Student: The target is an SRPBCC domain-containing protein from Thalassotalea, possibly just one domain of it. The site spans several strands and nearby loops, and the binder is an antibody Fv.

Target: MEQSFTSSFCIAAKPASIYSALTLDICKWWTENATCACKIGDLLSVHFENNTHWVMTVAEATPCHSLVWHVTEAFHDLTSLAQKDEWLGTNIIWQLEEQKNATKVTVTHNGLVPSLYCYQVCQSGWQHYLASLQAYLESGQGNPYH

Starting design: VH: EVQLVESGGGLVQPGKSLKLSCEASGFDFSKYLMHWVRQAPGRGLESVAYIRSGGIRTKYADAVKGRFTVSRDNAKNLLFLQMNILKSEDTAMYYCARDQPGFGYWGQGTMVTVSS VL: DIQMTQSPSSLPASLGDRVTINCQASQDVYALLNWYQQKPGKAPKLLIYYANLLADGVPSRFSGSGSGRDSSFTISSLESEDIGSYYCQQDFNLALTFGPGTKLEIK

Tutor: The structures and outcomes are all computed, so experiments might show different effects on binding. Numbering is sequential along each chain. Each candidate is made from the running best and compared with it, and only gains are carried forward.

Student: Light-chain Leu32, in CDR-L1, lies against target Ala59, His70 and Asn91. What does L32H do?

Tutor: It gives a predicted loss, and the antibody can no longer be placed reliably. A polar ring probably suits this strand surface less well than leucine does.

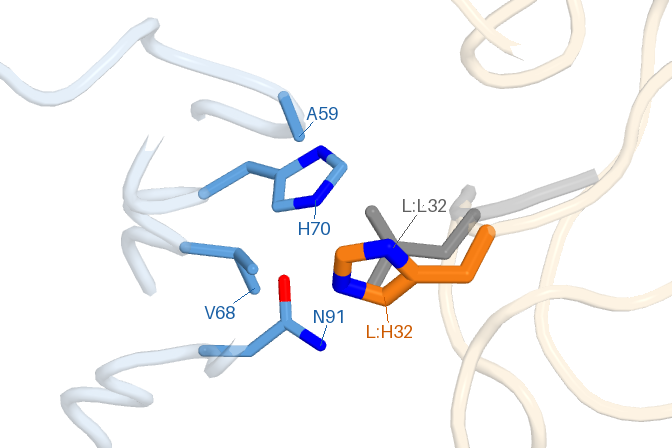
Light-chain L32H overlaid on the earlier pose, with the old side chain gray, the new one orange, and target Ala59, Val68, His70 and Asn91 blue. Only one of the repeated predictions is pictured each time, with dashes for its possible hydrogen bonds; some don't hold up in repeat predictions, and the text doesn't count them.

Student: Light-chain Asn52, in CDR-L2, has no steady target contact. What about N52Q?

Tutor: The modelled interface improves greatly, making this the running best. The longer glutamine just grazes target Ile40, which hardly explains so large an effect.

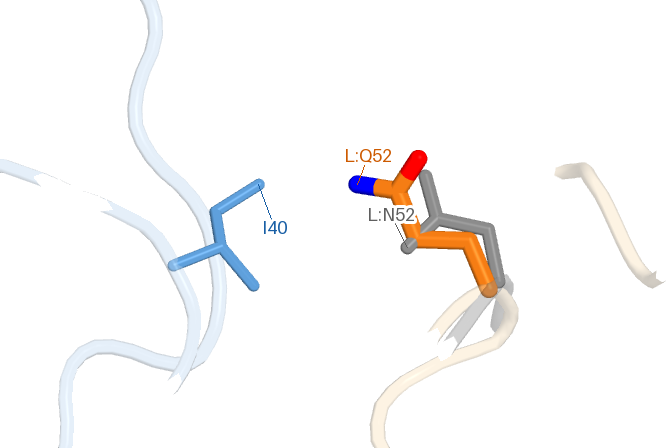
Light-chain N52Q beside target Ile40.

Student: Light-chain Y30F removes the hydroxyl from a CDR-L1 ring resting on target Val68 and Ile93. Does that matter?

Tutor: The prediction is essentially unchanged, so tyrosine stays. Phenylalanine keeps both contacts and adds target Glu60 and Gln95. The hydroxyl appears dispensable.

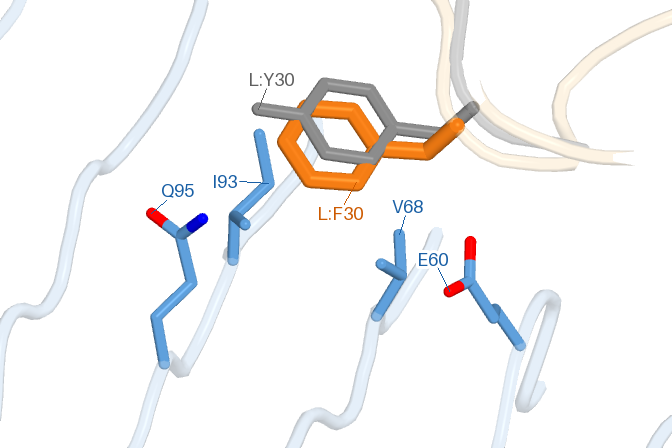
Light-chain Y30F with target Glu60, Val68, Ile93 and Gln95.

Student: Light-chain Tyr50, in CDR-L2, covers target Thr57, Ala59 and His70, hydrogen-bonding to the histidine. How does Y50L fare?

Tutor: The modelled interface deteriorates. Leucine touches target Ile40 and Ala59 but misses Thr57 and His70, and light-chain Ala31 loses its hold on target Glu60. Hydrophobicity alone seems a poor replacement for tyrosine's reach and hydrogen bond.

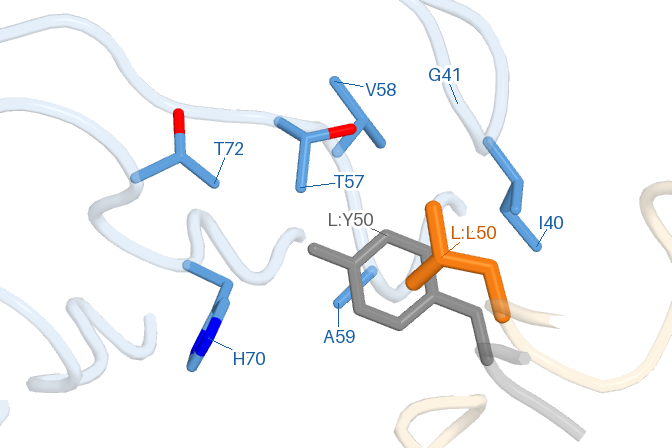
Light-chain Y50L with target Ile40, Thr57, Ala59 and His70.

Student: And light-chain Y30D + F92Y? Tyr30 meets target Val68 and Ile93. Phe92, in CDR-L3, contacts target Ile93 and Asn110, its backbone hydrogen-bonding to Asn91 and Asn110.

Tutor: That candidate brings a large predicted loss, with no dependable binding arrangement. A carboxylate beside hydrophobic residues is a plausible cause, though the two substitutions cannot be separated here.

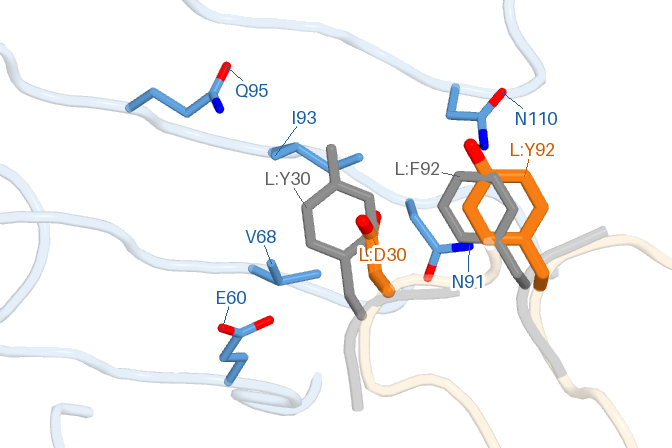
Light-chain Y30D + F92Y with target Val68, Asn91, Ile93 and Asn110.

Student: Consider heavy-chain R52A + G54Q with light-chain A31H. In CDR-H2, Arg52 hydrogen-bonds to target Glu86's backbone, and Gly54 brushes target Gln83 and Asp85. Ala31 touches target Glu60 and bonds to it through its own backbone.

Tutor: The modelled interface deteriorates sharply, leaving the antibody's position uncertain. Losing arginine's bond could be responsible, as could crowding at either small residue.

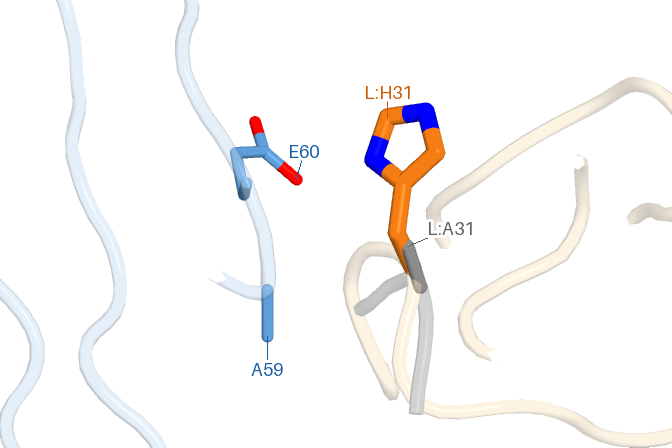
Light-chain A31H with target Ala59 and Glu60.

Student: What happens with light-chain F92L, replacing the ring against target Ile93 and Asn110?

Tutor: A predicted gain, and it joins the running best. Leucine gives up target Ile93 but keeps the Asn110 contact and the backbone bonds. Light-chain Leu32 now reaches target Val68, and the backbone of light-chain Asp91 bonds to target Asn91. The smaller side chain may let its neighbours settle closer.

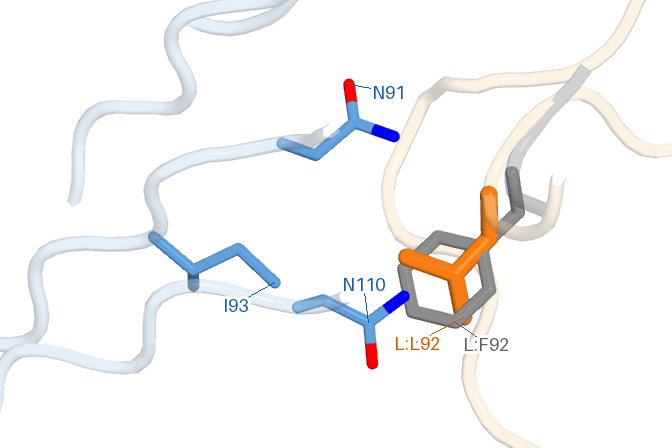
Light-chain F92L with target Asn91, Ile93 and Asn110.

Student: Heavy-chain Arg52 now hydrogen-bonds to the backbone of target Glu86 and Leu88. What follows from R52F?

Tutor: The predicted loss is large. Phenylalanine sits against target Gln83, Asp85 and Glu86, but its ring cannot donate hydrogen bonds. This acidic loop probably needs a polar partner here.

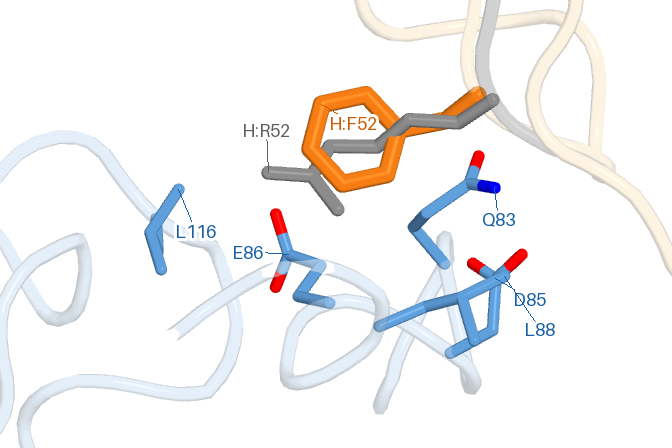
Heavy-chain R52F with target Gln83, Asp85, Glu86 and Leu88.

Student: Heavy-chain Ile56, also in CDR-H2, touches target Ala82 and Gln83, with a backbone bond to the latter. What about I56D?

Tutor: The modelled interface deteriorates. Aspartate still touches target Gln83, but the bond and the Ala82 contact disappear. Its charge may be unwelcome near target Asp85 and Glu86.

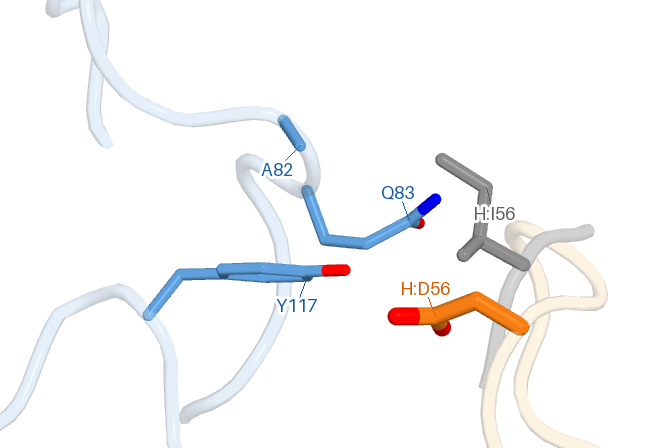
Heavy-chain I56D with target Ala82, Gln83 and Tyr117.

Student: Heavy-chain Arg57 forms a salt bridge with target Glu86, bonds to Ser115's backbone, and touches Gln83 and Tyr117. How does R57N compare?

Tutor: It comes out about level, so arginine remains. Asparagine keeps target Gln83 and hydrogen-bonds to Glu86, suggesting that the salt bridge offers little net advantage.

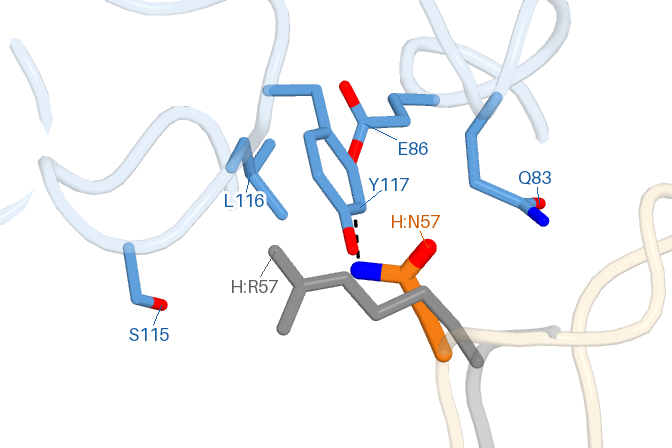
Heavy-chain R57N with target Gln83, Glu86, Ser115 and Tyr117.

Student: Take light-chain Y30E + L32D + Y50N. Tyr30 contacts target Val68 and Ile93; Leu32 meets target Ala59, Val68, His70 and Asn91; Tyr50 spans target Thr57 to Ala59 and bonds to His70.

Tutor: Together they cause a large predicted loss, and no trustworthy pose emerges. The likely problem is trading hydrophobic packing for polar groups, including negative charges near target Glu60. Each substitution's share is unknown.

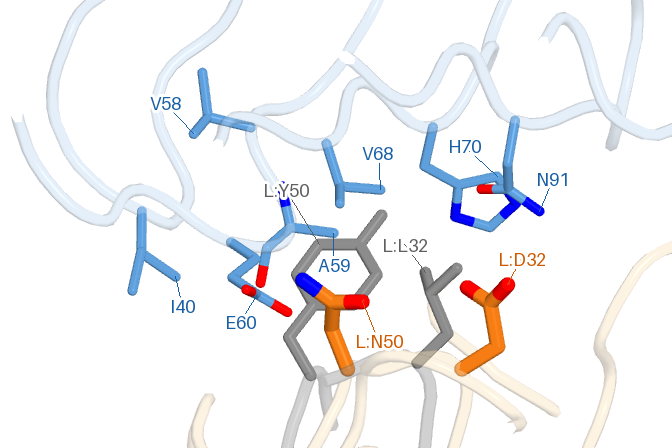
Light-chain L32D + Y50N overlaid on the earlier pose, with target Ala59, Glu60, Val68, His70 and Asn91.

Student: What of heavy-chain S53T + P101R? Ser53 hydrogen-bonds to target Asp85 through both side chain and backbone, while Pro101, in CDR-H3, currently lacks a consistent contact.

Tutor: The modelled interface improves, and both are carried forward. Threonine rests against target Asp85 and retains the side-chain bond, while arginine reaches target Thr57 and Thr72. That added reach may help, but neither substitution can take the credit alone.

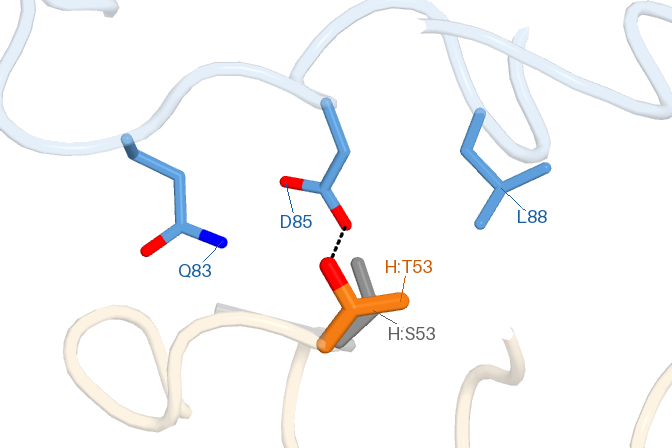
Heavy-chain S53T with target Gln83, Asp85 and Leu88.

Student: What does light-chain Y30E do by itself, where tyrosine meets target Val68 and Ile93?

Tutor: It produces a large predicted loss, with no reliable placement of the antibody. Since phenylalanine is tolerated, this patch seems to favor a ring over an acid. That could also contribute to both earlier losses involving this position.

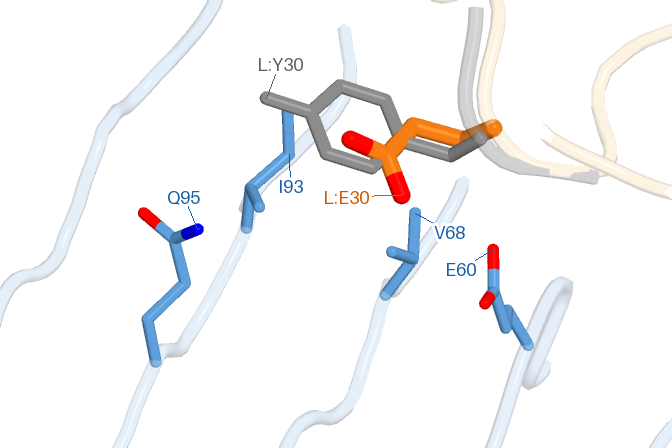
Light-chain Y30E with target Glu60, Val68, Ile93 and Gln95.

Student: And heavy-chain R57M, replacing the arginine that engages target Glu86, Ser115 and Tyr117?

Tutor: There is no appreciable predicted change, and the running best stands. Methionine touches only target Gln83, so even a hydrogen bond from this position to Glu86 appears optional.

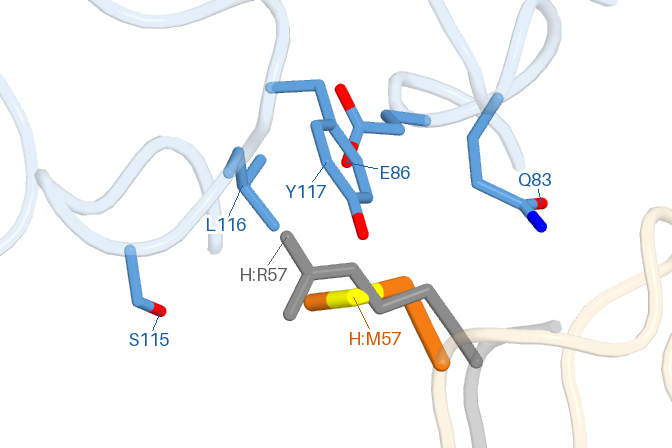
Heavy-chain R57M with target Gln83, Glu86, Ser115 and Tyr117.

Student: How about heavy-chain Q100L with light-chain Y30F + D91S? Gln100, in CDR-H3, skims target Thr72; Tyr30 rests on target Val68 and Ile93; Asp91, in CDR-L3, grazes target His70 and Asn91.

Tutor: A large predicted gain makes this the running best. Leu100 and Ser91 remain marginal contacts, Phe30 lies against target Ile93 and Gln95, and heavy-chain Arg101 gains a hydrogen bond to target Thr72. These small shifts do not readily explain the gain. Y30F alone is neutral in an earlier design, so the other substitutions or the combination may matter.

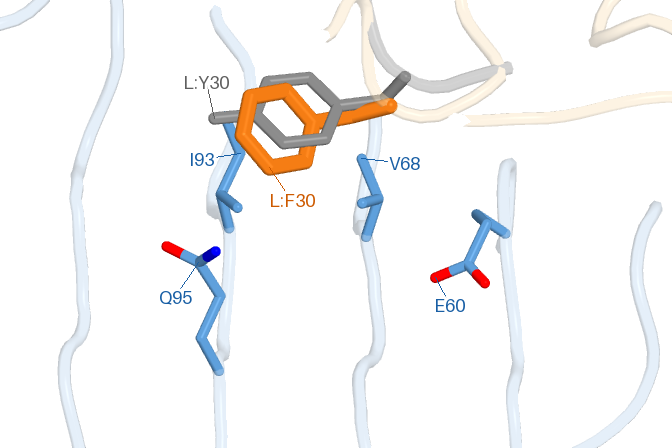
Light-chain Y30F with target Glu60, Val68, Ile93 and Gln95.

Student: Light-chain Leu32 now touches target Val68 and Asn91. What does L32F do?

Tutor: The modelled interface deteriorates greatly. Phenylalanine adds contacts with target Ala59 and His70, but heavy-chain Arg101 loses its hydrogen bonds to target Thr57 and Thr72. As with histidine, a rigid ring may fit poorly and disturb its neighbours.

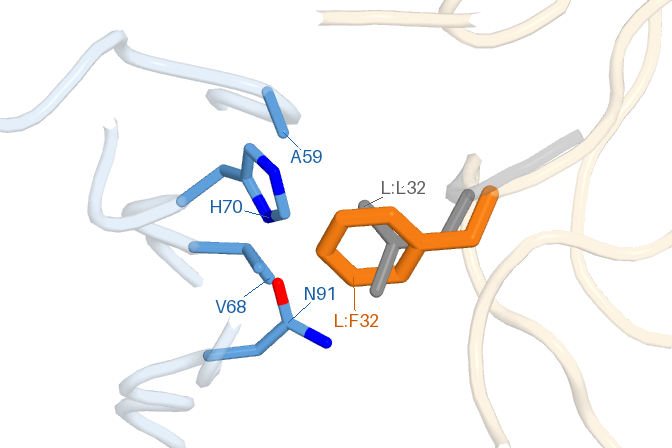
Light-chain L32F with target Ala59, Val68, His70 and Asn91.

Student: Which design is best overall?

Tutor: The one carrying heavy-chain S53T + Q100L + P101R and light-chain Y30F + N52Q + D91S + F92L. It shows a large predicted gain over the start, with a confidently modelled interface.

Final design: VH: EVQLVESGGGLVQPGKSLKLSCEASGFDFSKYLMHWVRQAPGRGLESVAYIRTGGIRTKYADAVKGRFTVSRDNAKNLLFLQMNILKSEDTAMYYCARDLRGFGYWGQGTMVTVSS VL: DIQMTQSPSSLPASLGDRVTINCQASQDVFALLNWYQQKPGKAPKLLIYYAQLLADGVPSRFSGSGSGRDSSFTISSLESEDIGSYYCQQSLNLALTFGPGTKLEIK

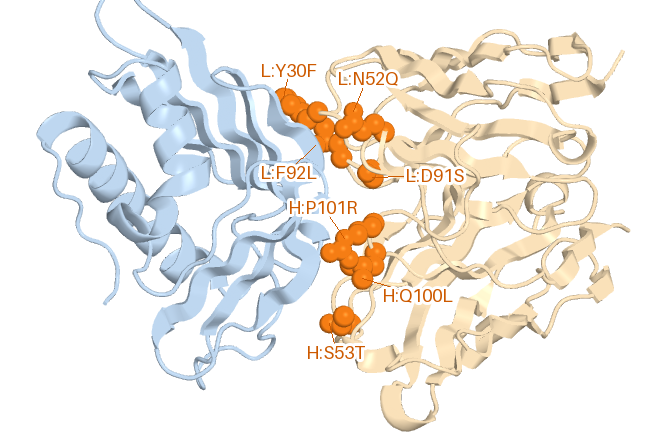
The final complex, with the target pale blue, the binder pale orange and the changed side chains as orange spheres.

Student: So what does this target want from a binder?

Tutor: Across the strands, the predictions favor hydrophobic side chains of particular shapes. On the light chain, that means an aromatic at 30 against target Ile93, leucine at 32 and 92, and Tyr50 bonding to target His70. Light-chain Gln52, near target Ile40, is also favored, for unclear reasons.

At the acidic loop, they favor hydrogen-bond donors: heavy-chain Arg52 for the target backbone and a hydroxyl at heavy-chain 53 for target Asp85. Heavy-chain 57 is tolerant despite its salt bridge. Heavy-chain Arg101 reaches target Thr57 and Thr72, but like heavy-chain Thr53 and Leu100 and light-chain Ser91, it is supported only in combination.

The predictions argue against acids at light-chain 30 or heavy-chain 56, rings at light-chain 32, and replacing heavy-chain Arg52 or light-chain Tyr50 with side chains that cannot hydrogen-bond.